Interviewer: The target is a response regulator from Burkholderiaceae: MKVLFVDDQRDLADMMADLASGLGHETHCAYDGATALECTSREAFDIVIVDISLPDFNGEELCRLIRKGRSKKAQLIALTGHRDLSKQADLSVFDSRFLKPITVRQLRGILDRS

The starting nanobody is: EVQLVESGGGLVQPGGSLRLSCAASGSVSGIIKQAWYRQAPGKGRELVAGITSGGSTNYADSVKGRFTISRDNAKNTLYLQMNSLRPEDTAVYYCAFWLLRGGGRYRIQYWGQGTLVTVSS

This is the structural model for those sequences.
């Protein structure tokens, strides 16, 4: 599958992408919301895994914009941190959500279900 | 877009040699790392050999001294010289390229289609 990881913490994005590559997937990383929007508007991804707390975008807003582009049919997965628990954001625009740090088992489960 | 095509696989007797090639086509700018992986029947993909854009190489312990990774940047081609082949080297061999683009804000990893290497008497 074609998978996009969106996280400003480069080491985390790269680690998740490397795990998915080891399972045979084509992997892309975008380290900010602007880059994620640009690439999802040009290409159709199968899965987009988004850190909600991006420096340049609200993750919910980014998800809505992705739904208007070439990746509109992608499975959109939200990753949340502990600080996001104090926000009453509506994450229903995502297909599912996971608390950071995501486990290897959780990531494999996401990738196998597609 | 980049497409990777492996070649050079085949049937070889134990102790024999093969040279694998991975030809890249398309826009291949921004390569930061290239590697060979292999996948034996019923097993996961494992790293065999890697080479960075700076020329540093690394090898799996099981192939050190027998396999050599190299590249020809003018031809956008990655090679794996495999000597002293053993039955446990039997696998589908895949090449992988990593690219960094967008001023370092966008990372892509591509796979080739694979080439079968069978080491058998």
């Amino acid at each position: 599958m074609k998978v996009l990881f969106v996280d400003d913490q480069r080491d985390l994005a790269d680690m998740m992408a490397d795990l998915a590559s080891g399972l045979g997937h084509e992997t892309h990383c975008a380290y900010d919301g602007a880059t994620a929007l640009e690439c999802t508007s040009r290409e159709a991804f199968d899965i987009v895994i988004v850190d909600i707390s991006l420096p340049d975008f609200n993750g919910e807003e980014l998800c809505r914009l992705i739904r208007k582009g070439r990746s509109k049919k992608a499975q959109l997965i939200a990753l949340t941190g502990h600080r996001d628990l104090s926000k009453q954001a509506d994450l229903s625009v995502f297909d599912s959500r996971f608390l950071k740090p995501i486990t290897v088992r959780q990531l494999r489960g996401i990738l196998d279900r597609s | 877009e980049v497409q990777l095509v492996e070649s050079g696989g085949g049937l070889v007797q134990p102790g024999g040699s093969l040279r694998l090639s991975c030809a890249a086509s398309g826009s291949v700018s921004g390569i930061i790392k290239q590697a060979w992986y292999r996948q034996a029947p019923g097993k996961g993909r494992e790293l065999v050999a890697g080479i960075t854009s700076g020329g540093s190489t690394n090898y799996a312990d099981s192939v050190k001294g027998r396999f050599t990774i190299s590249r020809d940047n003018a031809k956008n081609t990655l090679y794996l010289q495999m000597n002293s082949l053993r039955p446990e080297d039997t696998a589908v061999y895949y090449c992988a390229f990593w690219l960094l683009r967008g001023g370092g804000r966008y990372r892509i990893q591509y796979w080739g289609q694979g080439t079968l290497v069978t080491v058998s008497s």

Designer: All structures and binding changes here come from a model's predictions, not from measurements.

Interviewer: The first trial changes the binder's K to R at position 33, T to N at 52 and G to S at 104. Is it a stronger binder than the starting template?

Designer: No, predicted weaker. Positions 33 and 52, in CDR1 and CDR2, have no lasting target contact before or after, and S104 in CDR3 keeps glycine's backbone hydrogen bond to target R10. The contacts don't explain the drop.

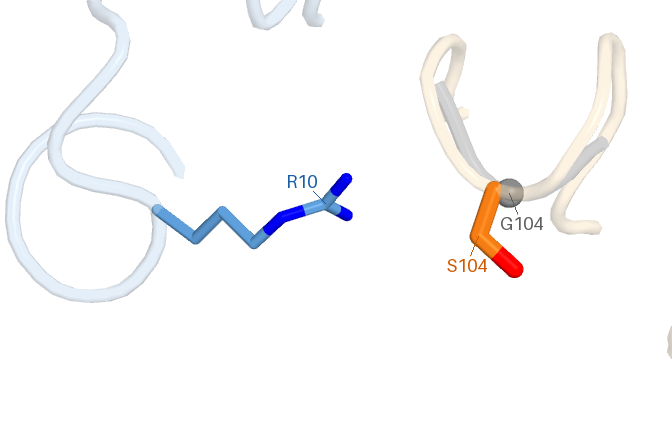
G to S at 104, with the old residue gray, the new one orange and target R10 blue. Each close-up shows one of several predicted models, with close polar atoms joined by dashes; some don't hold up in repeat predictions, and the text doesn't count them.

Interviewer: Is binding diminished with I to T at 108 and Q to Y at 109?

Designer: Yes, sharply, in the prediction. In the template, I108 rests against target H28, while Q109 hydrogen-bonds to target S21 and pairs backbones with T27. The variant cannot be placed reliably, so the cause is unclear.

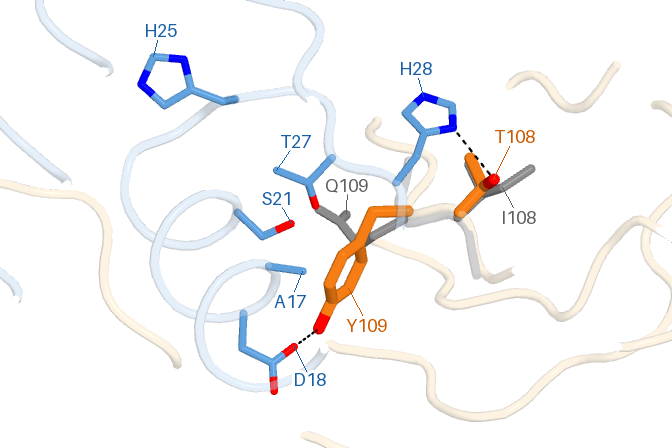
I to T at 108 and Q to Y at 109, with target S21, T27 and H28.

Interviewer: Would I to H at 108 and Q to E at 109 disrupt binding?

Designer: Yes, modelled binding is badly disrupted, again without a dependable pose. Glutamate may be unwelcome near target E26, but that is conjecture.

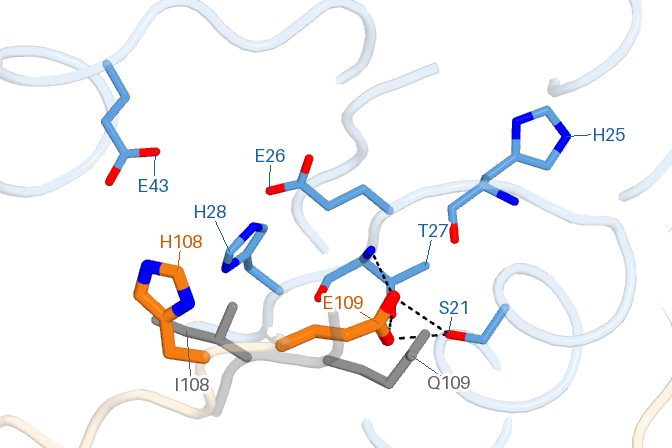
I to H at 108 and Q to E at 109, with target S21, E26 and H28.

Interviewer: How do G to D at 104 and Y to G at 106 look for binding?

Designer: Very poor; predicted binding deteriorates greatly. Y106 hydrogen-bonds to target H28 and lies against H28, C29, A30, T35 and C39, a patch glycine only grazes. New salt bridges, including D104 to target R10, apparently cannot replace the ring.

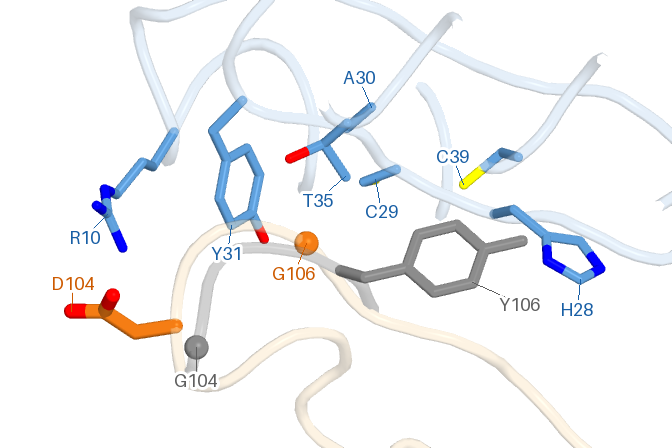
G to D at 104 and Y to G at 106, with target R10, H28, T35 and C39.

Interviewer: Would G to R at 104, Y to F at 106 and R to N at 107 outcompete the template?

Designer: No, it is expected to lose heavily, and no trustworthy pose emerges. Phenylalanine lacks the hydroxyl for bonding to target H28, and asparagine cannot form R107's salt bridge to target D18. Either loss might contribute.

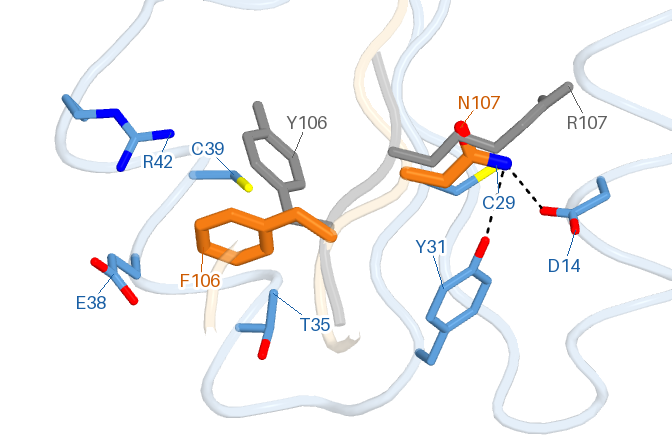
Y to F at 106 and R to N at 107, with target D14, Y31, T35 and C39.

Interviewer: Do G to Y at 104 and Y to F at 106 make a stronger binder?

Designer: No, a far weaker one in the model. Y104 keeps the backbone bond to target R10, but F106 loses the bond to target H28 and packs only against T35. The hydroxyl may help seat the ring, though this pair doesn't isolate it.

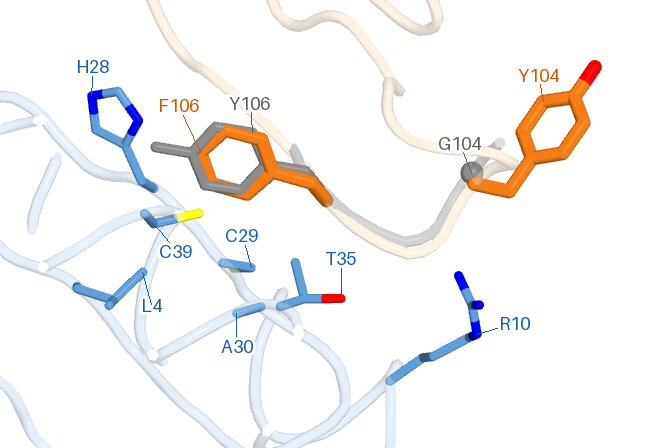
G to Y at 104 and Y to F at 106, with target R10, H28 and T35.

Interviewer: Is binding diminished with G to L at 104, Y to W at 106 and I to T at 108?

Designer: Yes, predicted binding is diminished. L104 and T108 preserve their predecessors' contacts. W106 still covers target T35 and C39 but loses H28, suggesting tryptophan is only a partial stand-in. Binder Q109 also loses its bond to target S21.

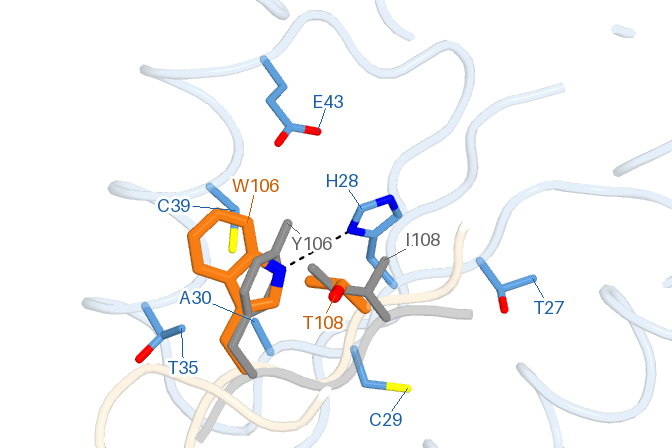
Y to W at 106 and I to T at 108, with target H28, T35 and C39.

Interviewer: Would G to V at 104 and I to L at 108 disrupt binding?

Designer: Yes, severely, by the prediction, which settles on no clear pose. Valine might restrict the backbone that reaches target R10, or leucine might fit target H28 poorly.

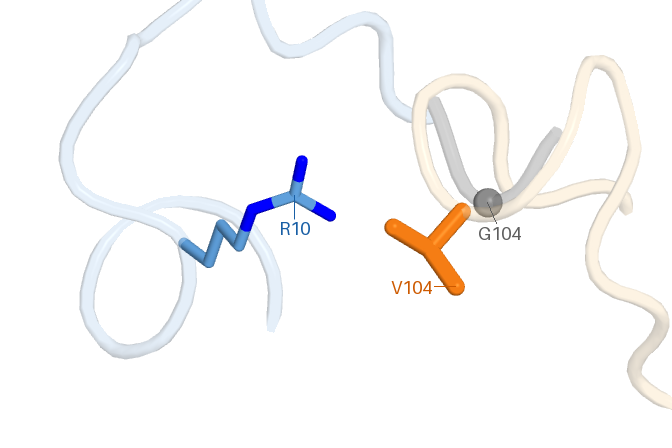
G to V at 104, with target R10.

Interviewer: How do I to S at 108 and Y to F at 110 look?

Designer: Promising: computed binding improves. Isoleucine only leaned on target H28, whereas serine also hydrogen-bonds to it. F110 keeps the contact with target E26 and adds H28. A small hydroxyl side chain plausibly suits histidine's polar ring, although either substitution could contribute. This becomes the template.

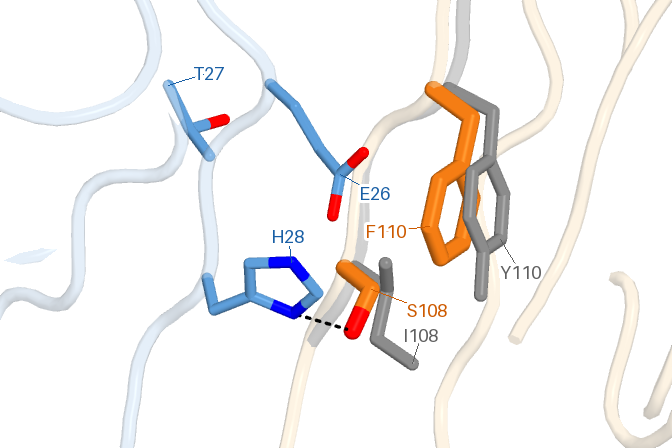
I to S at 108 and Y to F at 110, with target E26, T27 and H28.

Interviewer: Would R to L at 105, R to K at 107 and F back to Y at 110 outcompete that template?

Designer: Yes, the model suggests it would. L105 keeps the backbone pairing with target Y31 and trades arginine's hydrogen bond to T35 for packing, which may suit threonine's methyl group. R107 formed salt bridges to target D14 and D18; K107 keeps the one to D14. Y110 touches the same residues as F110, so reaching target H28 doesn't require phenylalanine. The substitutions share the credit and all enter the template.

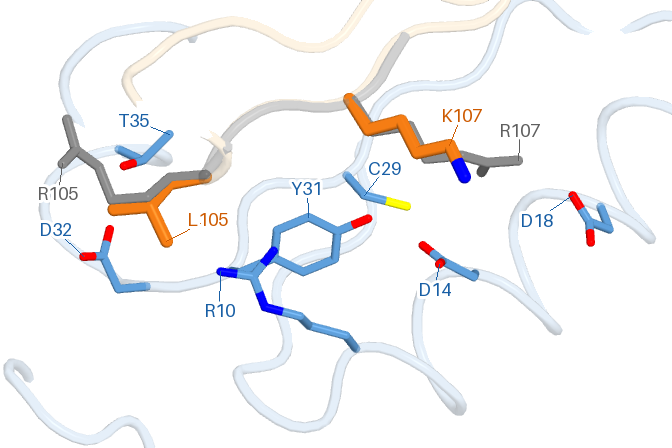
R to L at 105 and R to K at 107, with target D14, D18, Y31 and T35.

Interviewer: Do L to S at 105 and Y to G at 106 give a stronger binder?

Designer: No, predicted far weaker. S105 retains leucine's contacts, but G106 gives up target H28 and C39 and merely brushes T35. Binder K107 also loses its packing against target Y31. The missing tyrosine again seems the likelier cause.

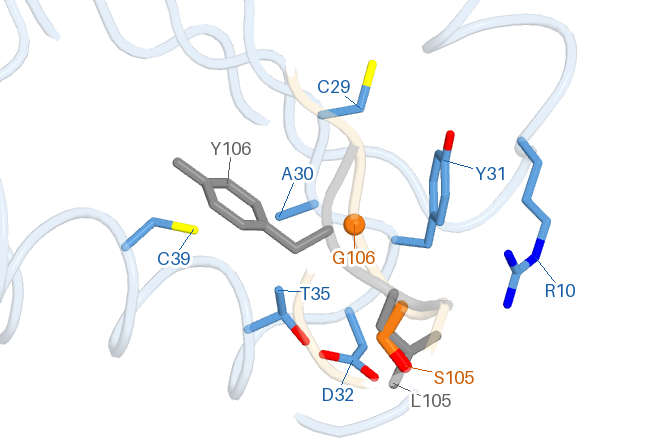
L to S at 105 and Y to G at 106, with target Y31, T35 and C39.

Interviewer: Is binding diminished with L to R at 105, K to R at 107 and S to L at 108?

Designer: Yes, greatly, as modelled. The arginines form salt bridges to target D32 and D18, while L108 touches target H28 without serine's hydrogen bond. Both arginines were present when serine first appeared in an improved design, which casts suspicion on leucine without isolating it.

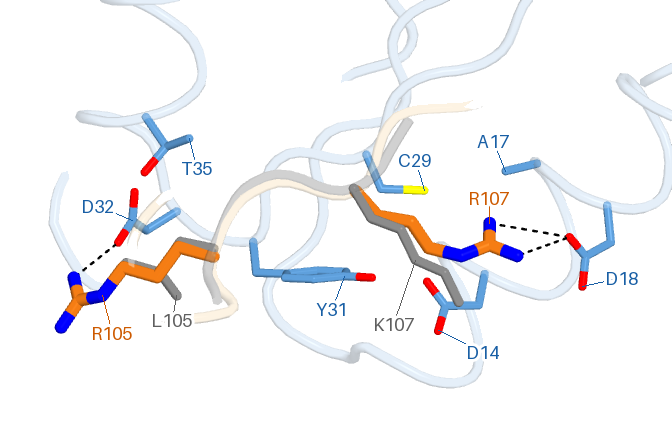
L to R at 105 and K to R at 107, with target D14, D18 and D32.

Interviewer: Would G to E at 104 and S to N at 108 disrupt binding?

Designer: Yes, predicted binding is heavily disrupted, and the nanobody docks differently. Position 104 loses target R10, and N108 leaves target H28 to skim L65, K68 and G69. Polarity alone may not be enough at 108.

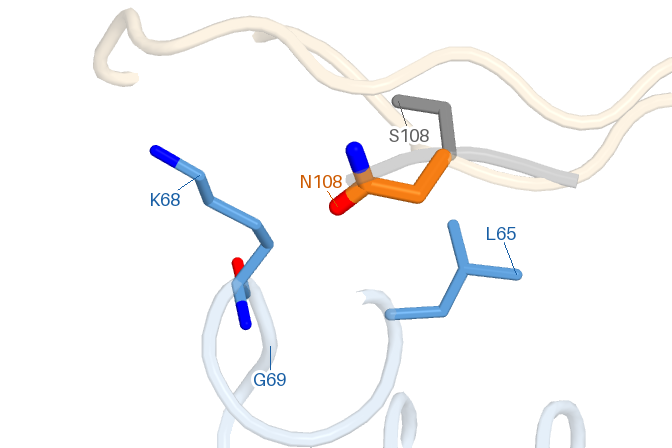
S to N at 108, with the old binder laid onto the new pose beside target L65, K68 and G69.

Interviewer: How do G to D at 104 and K to F at 107 look?

Designer: Very poor; computed binding falls steeply, leaving no reliable structure. Phenylalanine cannot replace lysine's salt bridge to target D14, and both substitutions make the loop less positive, probably a drawback beside that acidic helix.

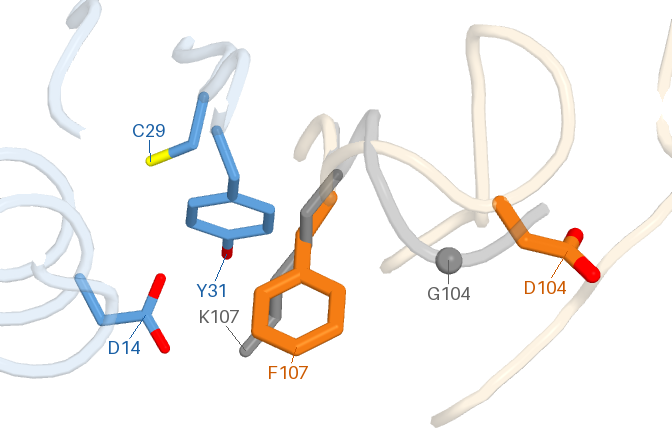
G to D at 104 and K to F at 107, laid onto the earlier pose with target D14, C29 and Y31.

Interviewer: Would L to Y at 105 and S to G at 108 outcompete the template?

Designer: No, it is predicted to lose by a wide margin. Y105 spreads over target Y31 and D32 as well as T35, but G108 loses the bond to target H28 and hardly reaches it. That loss, or glycine's flexibility, may outweigh the extra packing.

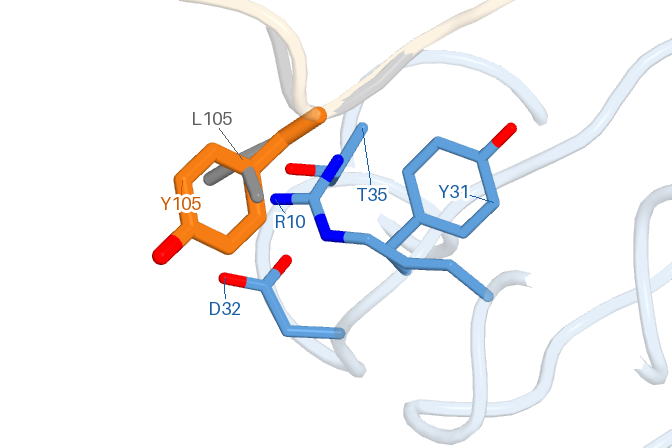
L to Y at 105, with target Y31, D32 and T35.

Interviewer: Is a variant with L to H at 105, Y to Q at 106 and Q to S at 109 stronger?

Designer: No, much weaker in the prediction. H105 gains a hydrogen bond to target D32, and S109 gains bonds to target S21 and T27. Yet Q106 keeps only C39 of tyrosine's target partners, and binder W111 loses some of its hold. Added polar bonds apparently don't compensate.

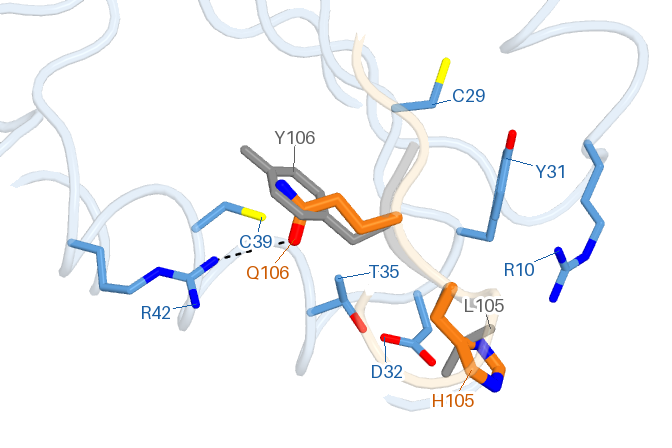
L to H at 105 and Y to Q at 106, with target D32, T35 and C39.

Interviewer: Would L to V at 105 and Y to W at 106 disrupt binding?

Designer: Yes, expected binding is severely disrupted. Tryptophan may fit poorly where tyrosine meets target H28, T35 and C39, but without a credible pose that remains a guess.

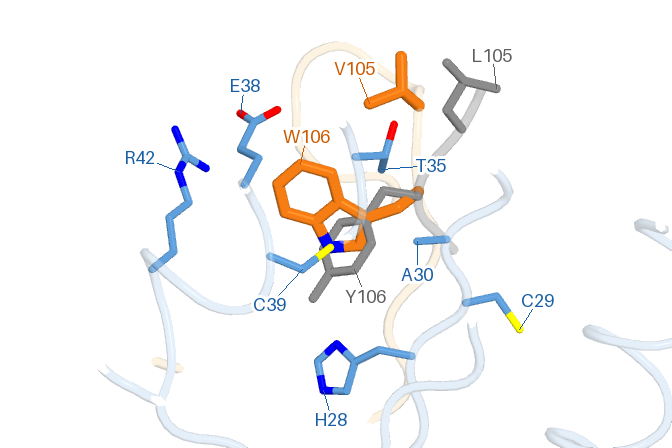
L to V at 105 and Y to W at 106, with target H28, T35 and C39.

Interviewer: Which design comes out best overall?

Designer: The one carrying L105, K107 and S108, predicted to bind far better than the start, with a confidently modelled interface: EVQLVESGGGLVQPGGSLRLSCAASGSVSGIIKQAWYRQAPGKGRELVAGITSGGSTNYADSVKGRFTISRDNAKNTLYLQMNSLRPEDTAVYYCAFWLLRGGGLYKSQYWGQGTLVTVSS

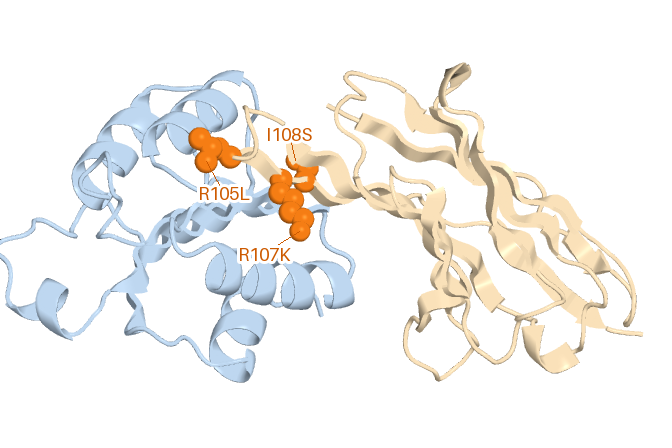
The final complex, with the target pale blue, the binder pale orange and side chains that differ from the start as orange spheres.

Interviewer: What does this target want from a binder?

Designer: The predictions favor a CDR3 running along the target's strand and the loop after it, with the backbones of binder positions 105, 107 and 109 bonded to target Y31, C29 and T27. At either end, G104 bonds to target R10 and framework W111 sits against target S21 and G24. Framework E1 adds a salt bridge to target K2.

Among side chains, they favor tyrosine at 106, bonding to target H28 while covering T35 and C39, and a small hydrogen-bonding serine at 108, also facing H28. They favor leucine at 105 against target T35, a positive lysine at 107 for target D14, and an aromatic ring at 110 over target E26 and H28.

They disfavor replacing Y106, G104 or Q109, removing the charge at 107, or exchanging S108 for leucine, asparagine or glycine, though each of these came with other substitutions. Extra salt bridges or hydrogen bonds elsewhere never make up, in these models, for a loosened hold on target H28.